The target is a RidA family protein from Pseudomonadota.

Target sequence: MSTVVRGGDFLFVRGLTAVDPQSGERVRGTTASETRQILTHLKQLLEAAGSSLERVVKVNVWLHSMLEAPNMNEVYARFFSDPPPARTVCGARLPDGVKVIIECTALA

Starting antibody Fv, with heavy (HC) and light (LC) chains each numbered sequentially: VH: QVQLQESGPGLVAPSQSLSITCTVSGFSLTSSFVNWVRQPPGKGLEWLGMIYNPRYISYNSALKSRLSISKDNSKSQVFLKMNSLHTDDTARYYCARFQAKGKSYWGQGTTVTVSS VL: DIVLTQSPASLSASVGETVTITCRASGNLYDMLAWYQQKQGKSPQLLVYYADELADGVPSRFSGSGSGTQYSLKINSLQPDDFGSYYCQHDVDATKTFGGGTKLEIK

Predicted complex (target, then binder):
């Protein structure tokens, strides 16, 4: 499965989870720490593809519980500029142990 | 330029309430978290709470029953209210943004003395 | 709630020395730890975030390290402007507790 796919003027990033960058294994943490790891990884992926967080136009966030939205939002706000990209946040049954999944669309 | 400035009463009697206003500029209050921190004379920093919007407010658990944080986006202001003051509440009170893209932004702080 | 314990509570050192300040947490912070400097009469300033990331404008003689429940701030080649108080802070959840502080004084 591709992590980043270019379609026209856009890059599409698959749903990211918190992973160890060396082993690729899922890293268990809190909602806050998973959000930080995911968004740090997203920044690196976009920069490697010639883009940036400032070029993100849409974000989708899935949480294992909507009660955790404050913990995710506090970290999320550290990464995105004003104005932030369009965003959807939902609760969902996530893979075992995962608290946060984030995907995005960015300009290439 | 990002700026935060606290304004408070200075001197307050025990058992009364404290109200402090944080006036902000240079950033969007509607999409930012603002934190309150206090520091008693000669002592360390104590986090009091933070607000994003009325649904996302967090408080220091030890002080939660006496604290209320609110904001008015149209005035670019964040408010701290603390009830049932004790002399131990004498401190310098700060508002701050933590870790905004590798920086923190703090007001100068305002000193509140709780004394008869 | 996670409790942060800093040590030492105070420290005397000379210009040019290297010092290390530690922060121990009562639970795993997952590297969600920051360090702040506060000079007397001034507001705190961010030095390090996410355990080891330097804040903007912070000299490279400052460095953060650690993981899990143990974290450190190292200051190489102390300068006169480095004397003051240092605080660790976690942000692993929606509470932002500070450590008790370390006062760094000139010897």
């Amino acid at each position: 499965m591709s992590t980043v796919v270019r379609g026209g003027d856009f890059l599409f990033v698959r749903g990211l989870t918190a992973v160890d960058p060396q082993s690729g294994e899922r890293v268990r943490g809190t909602t806050a720490s998973e959000t930080r790891q995911i968004l740090t990884h997203l920044k690196q992926l976009l920069e490697a593809a010639g883009s940036s967080l400032e070029r993100v136009v849409k974000v989708n966030v899935w949480l294992h519980s909507m009660l955790e939205a404050p913990n995710m939002n506090e970290v999320y706000a550290r990464f995105f500029s004003d104005p932030p990209p369009a965003r959807t946040v939902c609760g969902a049954r996530l893979p075992d142990g995962v608290k946060v999944i984030i995907e995005c669309t960015a300009l290439a | 330029q990002v700026q935060l400035q606290e304004s408070g009463p200075g001197l307050v009697a025990p058992s009364q309430s404290l109200s402090i206003t944080c006036t902000v500029s240079g950033f969007s209050l509607t999409s930012s978290f603002v934190n309150w921190v206090r520091q008693p004379p000669g002592k360390g920093l104590e986090w009091l709470g933070m607000i994003y919007n009325p649904r996302y407010i967090s408080y220091n658990s030890a002080l939660k029953s006496r604290l209320s944080i609110s904001k008015d986006n149209s005035k670019s202001q964040v408010f701290l209210k603390m009830n049932s003051l004790h002399t131990d509440d004498t401190a310098r009170y700060y508002c701050a943004r933590f870790q905004a893209k590798g920086k923190s932004y703090w007001g100068q702080g305002t000193t509140v003395t709780v004394s008869s | 709630d996670i409790v942060l314990t800093q040590s030492p509570a105070s420290l005397s050192a000379s210009v040019g020395e290297t010092v290390t300040i530690t922060c121990r947490a009562s639970g795993n912070l997952y590297d969600m730890l920051a360090w702040y400097q506060q000079k007397q009469g001034k507001s705190p300033q961010l030095l390090v975030y996410y355990a080891d990331e330097l804040a903007d404008g912070v000299p490279s003689r400052f460095s953060g390290s650690g993981s899990g429940t143990q974290y450190s701030l190292k200051i190489n080649s102390l300068q006169p402007d480095d004397f003051g108080s240092y605080y660790c802070q976690h942000d692993v959840d929606a509470t932002k507790t500070f450590g008790g502080g370390t006062k760094l004084e000139i010897k």

All structures and outcomes described here were predicted by a model, and none was measured.

## Candidate 1

Under HC F33S and LC V92L, predicted affinity held steady. HC F33 had packed against target N73, E74 and A77; serine reached only E74 but added a hydrogen bond there, which may have compensated. LC L92 still touched target T30, without valine's backbone hydrogen bond. The starting design remained the running best.

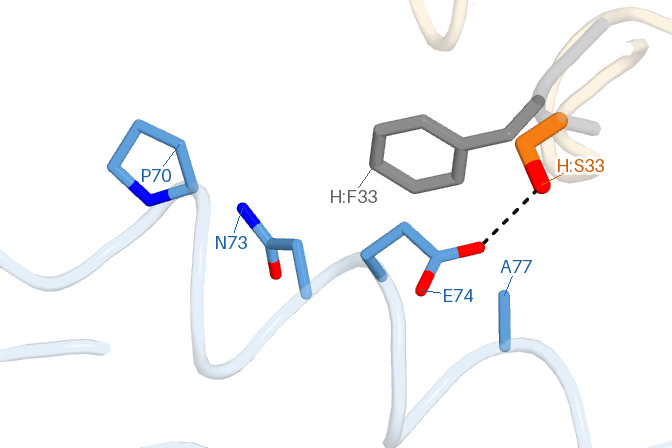
HC F33S, with the old side chain gray, the new one orange, and target P70, N73, E74 and A77 blue. In every panel, a dashed line is a polar contact in that particular model; some don't hold up in repeat predictions, and the text doesn't count them.

## Candidate 2

Carrying HC Y52G and LC T95P, the modelled complex appeared more stable than the running best. Neither position touched the target steadily before or after, and HC S28 and Q99 lost contacts, so the interface did not explain the gain. Both mutations were kept.

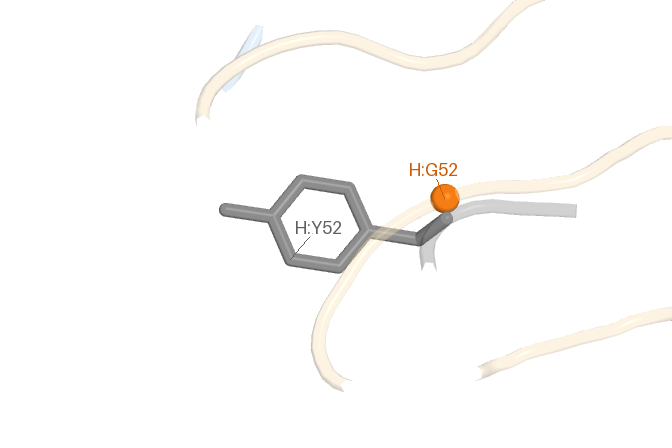
HC Y52G, with no target residue close enough to draw.

## Candidate 3

The HC F33D and HC K101H substitutions sharply reduced predicted affinity and were discarded. No reliable binding geometry emerged. Aspartate may have repelled target E74, where phenylalanine had packed, while mostly neutral histidine would poorly replace lysine's salt bridge to target E54.

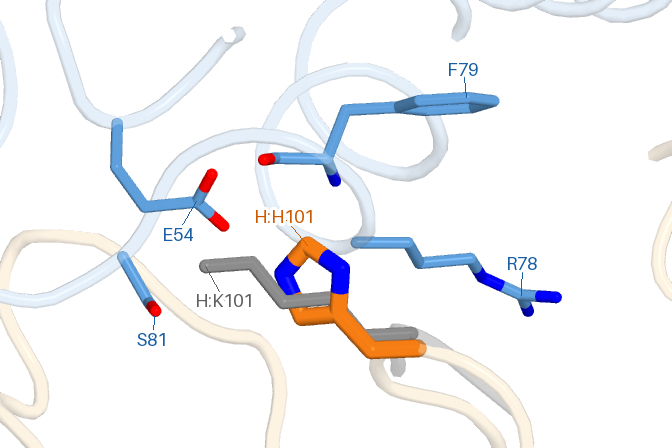
HC K101H laid onto the earlier pose, beside target E54, R78, F79 and S81.

## Candidate 4

HC S31G with LC K96T was worth a look because it severely impaired predicted binding. The model could not place this antibody with confidence. The mutations removed serine's hydrogen bond to target D82 and lysine's salt bridge to target E74, and either loss could have mattered. Neither mutation was kept.

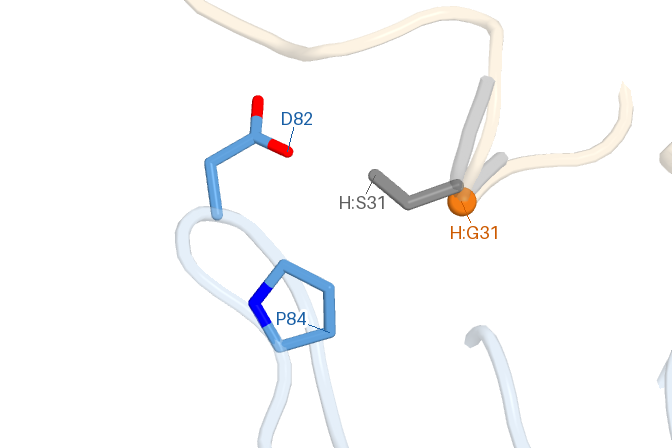
HC S31G laid onto the earlier pose, beside target D82 and P84.

## Candidate 5

Under HC F98W and LC Y30T, computed affinity stayed about level. Either ring at HC 98 only grazed target R78. LC T30 kept tyrosine's packing on target G29 and T30 but lost S33 and R36. New hydrogen bonds, from threonine to target T30 and from HC Q99 and LC Y50 to target R78, perhaps offset this. The running best stood.

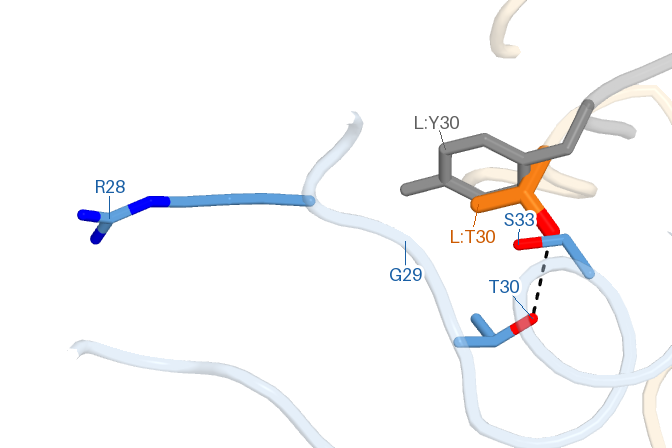
LC Y30T beside target R28, G29, T30 and S33.

## Candidate 6

With LC Y30S and LC Y50L, the predicted complex appeared far less stable than the running best. The tyrosines had covered target G29, T30, S33 and R36. Smaller side chains may have left too little packing, although the new arrangement was too uncertain to tell. Both mutations were dropped.

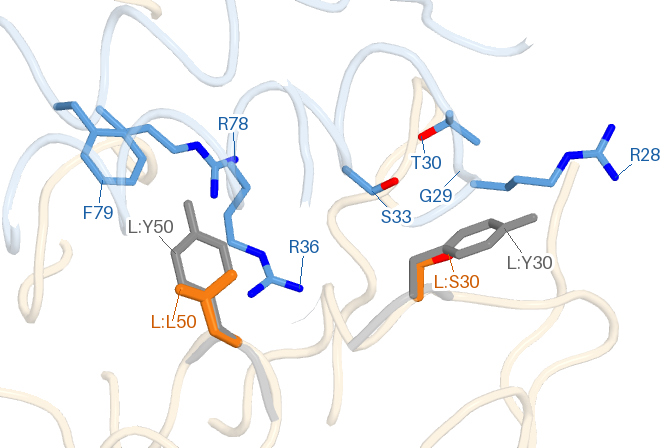
LC Y30S and Y50L laid onto the earlier pose, near target G29, T30, S33, R36 and R78.

## Candidate 7

The LC D91Q and LC V92G substitutions enhanced predicted affinity. Glutamine traded aspartate's salt bridge and packing with target R78 for a backbone hydrogen bond. Glycine gave up valine's contact with target T30 and only brushed A32. Nearby, LC D93 gained a hydrogen bond to the target A32 backbone and LC Y50 reached target F79, suggesting that the light chain had settled into a better fit. Both mutations were carried forward.

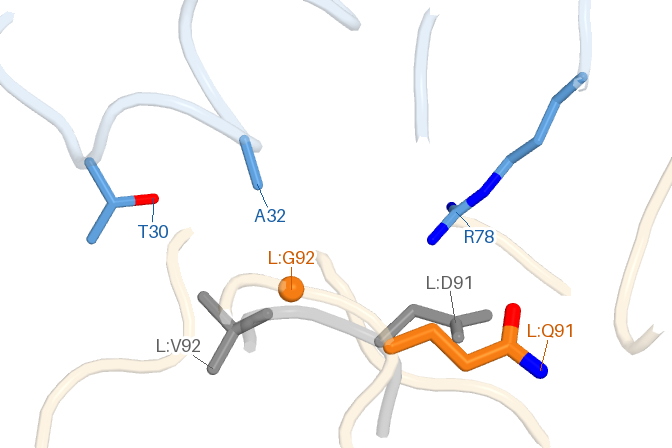
LC D91Q and V92G beside target T30, A32 and R78.

## Candidate 8

HC Y56N with the reversion LC Q91D merited a look because it improved predicted binding. Asparagine kept tyrosine's packing on target P70 and added a hydrogen bond to N73. LC D91 recovered its salt bridge to target R78 and retained the backbone hydrogen bond, despite lying near acidic target E74. HC A100 and LC Y50 also engaged that arginine. Either mutation could have driven the gain, and both entered the running best.

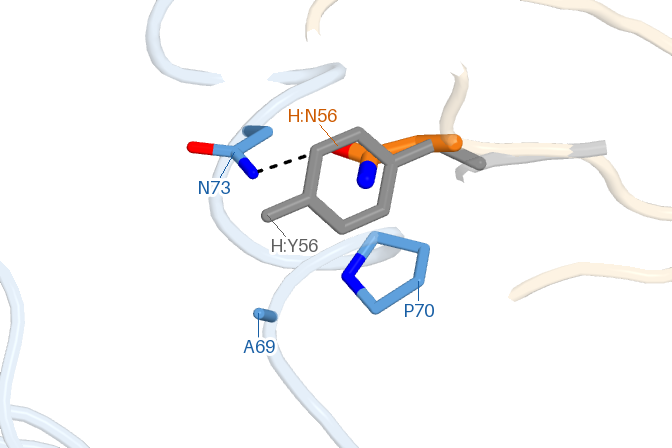
HC Y56N beside target A69, P70 and N73.

## Candidate 9

Under HC N56Y and HC K101I, predicted affinity went down. Tyrosine still contacted target P70 and hydrogen-bonded to N73. Isoleucine packed against target R78 and F79 but lost lysine's salt bridge to E54 and hydrogen bonds to R78 and S81. Those polar losses seemed the likelier cause, and the pair was rejected.

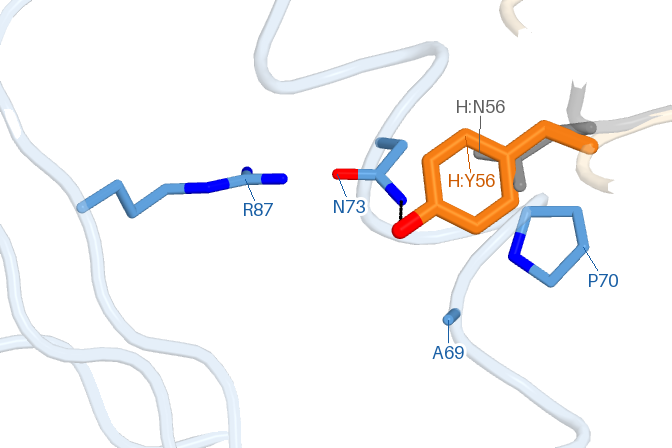
HC N56Y beside target A69, P70, N73 and R87.

## Candidate 10

Carrying LC Y30F and LC D91R, the modelled complex looked much less stable than the running best. Phenylalanine preserved tyrosine's packing, whereas arginine replaced the salt bridge to target R78 with a like charge. Repulsion plausibly disturbed the site, where HC K101 also lost contacts with target R78, F79 and S81. Neither mutation advanced.

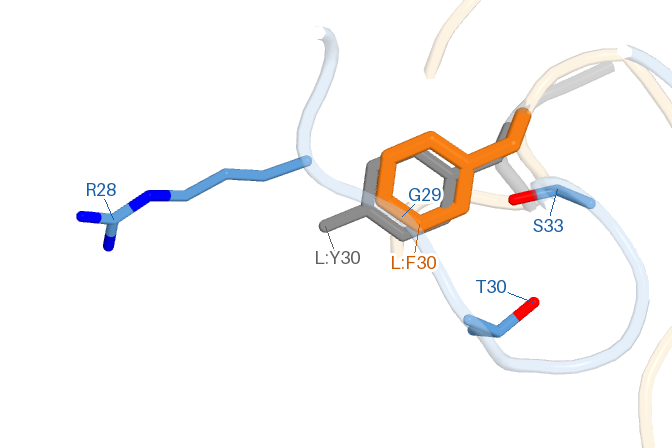
LC Y30F beside target R28, G29, T30 and S33.

## Candidate 11

The LC E53N and LC A94G substitutions were about neutral for predicted affinity and were not retained. Asparagine lost only glutamate's marginal contact with target R36. Glycine preserved alanine's hydrogen bond to target N71, which used the binder's backbone and needed no side chain.

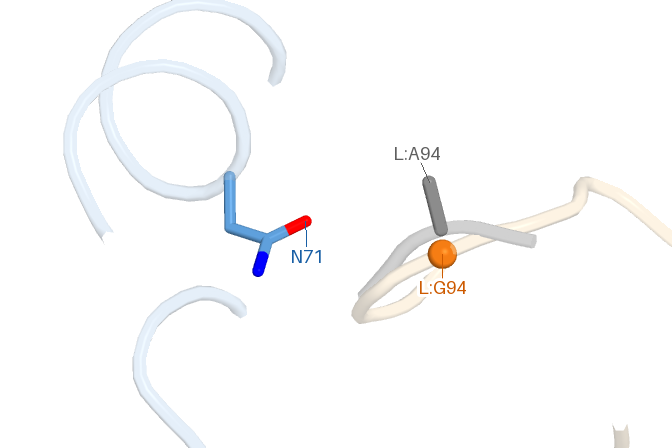
LC A94G beside target N71.

## Candidate 12

HC F33L with LC Y30W was of interest because it weakened computed binding. Leucine retained the packing on target N73 and E74. The bulkier tryptophan reached target V27 and R28 but left T30, while HC A100 and K101 lost packing on target R78 and F79, respectively. The extra reach may have compromised the fit, and both mutations were dropped.

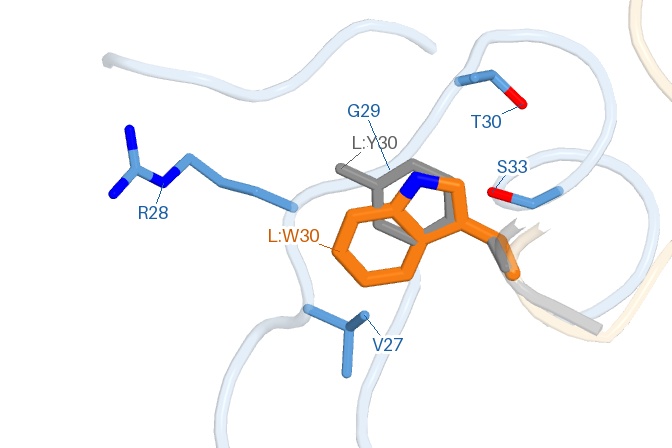
LC Y30W beside target V27, R28, G29, T30 and S33.

## Candidate 13

Under LC Y50K and LC D91P, predicted affinity fell steeply, and no dependable pose was found. Lysine would bring positive charge to where tyrosine had contacted target R36 and R78, while proline removed the acid that paired with R78. A charge mismatch was therefore plausible. The running best was unchanged.

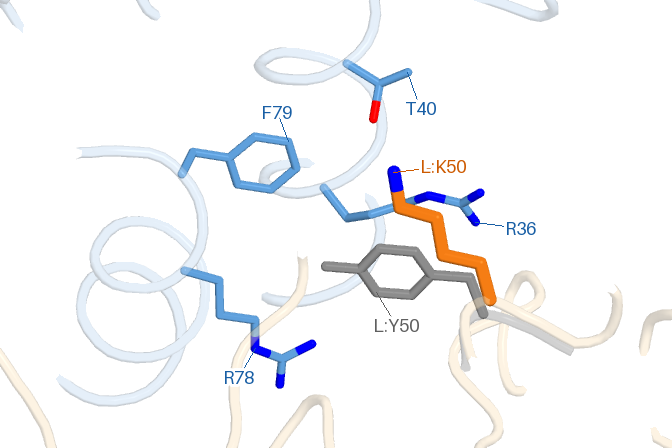
LC Y50K laid onto the earlier pose, beside target R36, T40, R78 and F79.

## Candidate 14

With HC S31P and LC E53L, the computed complex appeared about as stable as the running best. Proline replaced serine's hydrogen bond to target D82 with packing, joined by HC S28, in what may have been an even trade. Leucine lost only a glancing contact with target R36. Neither was adopted.

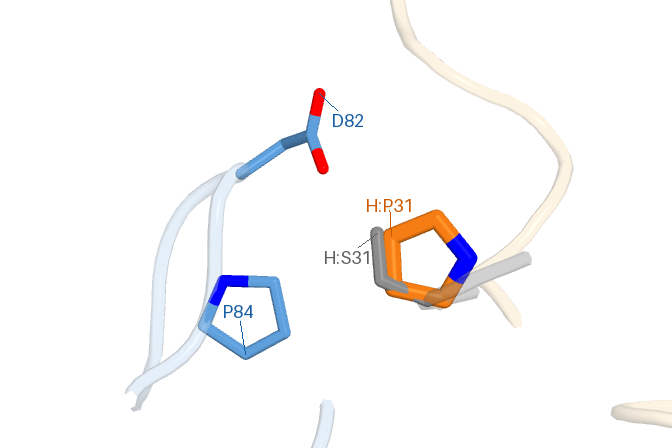
HC S31P beside target D82 and P84.

## Candidate 15

The LC Y50T and LC A94P substitutions reduced predicted affinity and were set aside. The shorter threonine still packed against target R36 but lost tyrosine's hydrogen bond to R78. Proline, which lacks an amide hydrogen and constrains the backbone, lost alanine's hydrogen bond to target N71. Either loss could have contributed.

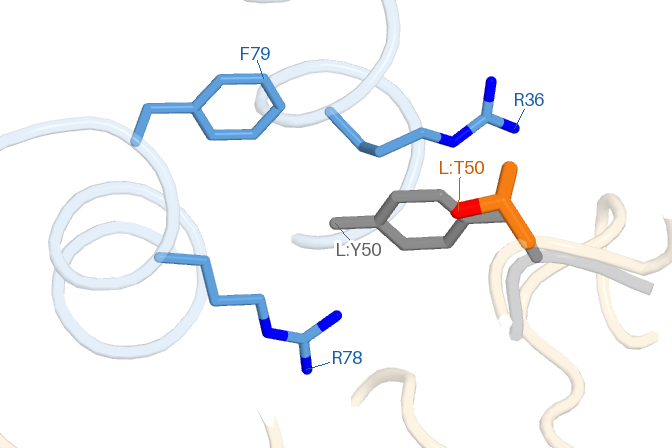
LC Y50T beside target R36, R78 and F79.

## Candidate 16

LC Y30S with LC M32Q deserved a look because it greatly impaired modelled binding. Both new residues hydrogen-bonded to target R36, but tyrosine's packing on target G29, T30 and S33 disappeared, as did methionine's on A32 and R36. Hydrogen bonds to target R78 were also lost elsewhere. The new polar contacts apparently could not make up for this, and the pair was rejected.

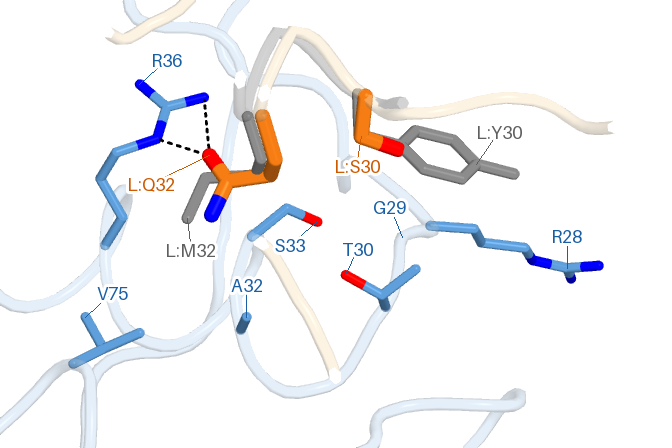
LC M32Q and Y30S near target G29, T30, A32, S33 and R36.

## Candidate 17

Under HC F33H and LC D93T, predicted affinity held steady. Histidine kept phenylalanine's packing on target E74 but not N73. Threonine lost aspartate's hydrogen bond to target A32 and most of its contact with N71, perhaps balanced by removing a negative charge near target E68. Neither mutation was kept.

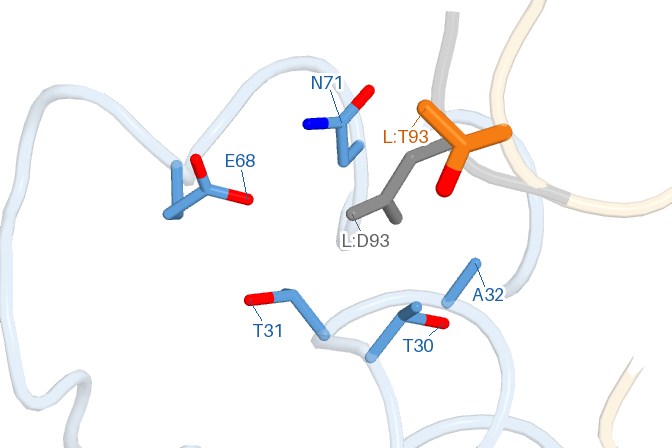
LC D93T beside target T30, T31, A32, E68 and N71.

## What the predictions favored

Candidate 8 was the best overall: VH: QVQLQESGPGLVAPSQSLSITCTVSGFSLTSSFVNWVRQPPGKGLEWLGMIGNPRNISYNSALKSRLSISKDNSKSQVFLKMNSLHTDDTARYYCARFQAKGKSYWGQGTTVTVSS VL: DIVLTQSPASLSASVGETVTITCRASGNLYDMLAWYQQKQGKSPQLLVYYADELADGVPSRFSGSGSGTQYSLKINSLQPDDFGSYYCQHDGDAPKTFGGGTKLEIK

It carried HC Y52G, HC Y56N, LC V92G and LC T95P, and was predicted to bind far better than the starting design.

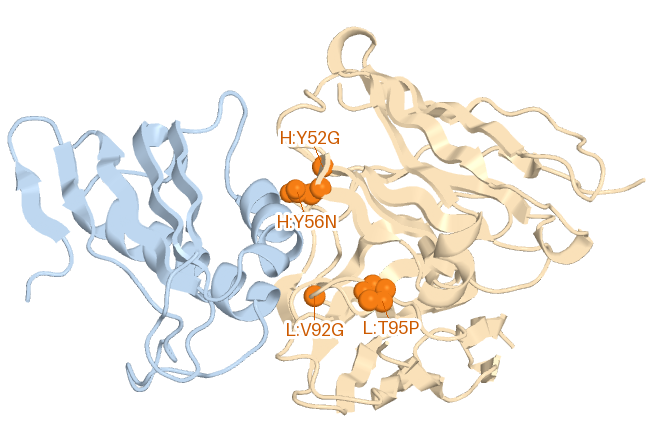
The final complex, with the target pale blue, the binder pale orange and side chains that differ from the start as orange spheres.

Because mutations came in pairs, preferences at single positions remained inferences. The predictions favored complementary charges: lysine at HC 101 for target E54, lysine at LC 96 for target E74, and aspartate at LC 91 for target R78, although glutamine there also appeared in an improved design. They favored packing from LC Y30, M32 and Y50 across target G29 to R36, with LC Y50 also hydrogen-bonding to target R78. Along target P70 to E74, the best design used an aromatic ring at HC 33, asparagine at HC 56 and a backbone hydrogen bond from LC 94. Glycines at HC 52 and LC 92 and proline at LC 95 accompanied gains with little direct contact, possibly through loop shape.

HC 33 also tolerated serine or histidine, LC 30 tolerated threonine, and LC 53 was permissive. The predictions disfavored designs that put an acid at HC 33, a positive charge at LC 50 or 91, or proline at LC 94. They also disfavored those that replaced either salt-bridging lysine, shrank LC Y50, or put serine or tryptophan at LC 30.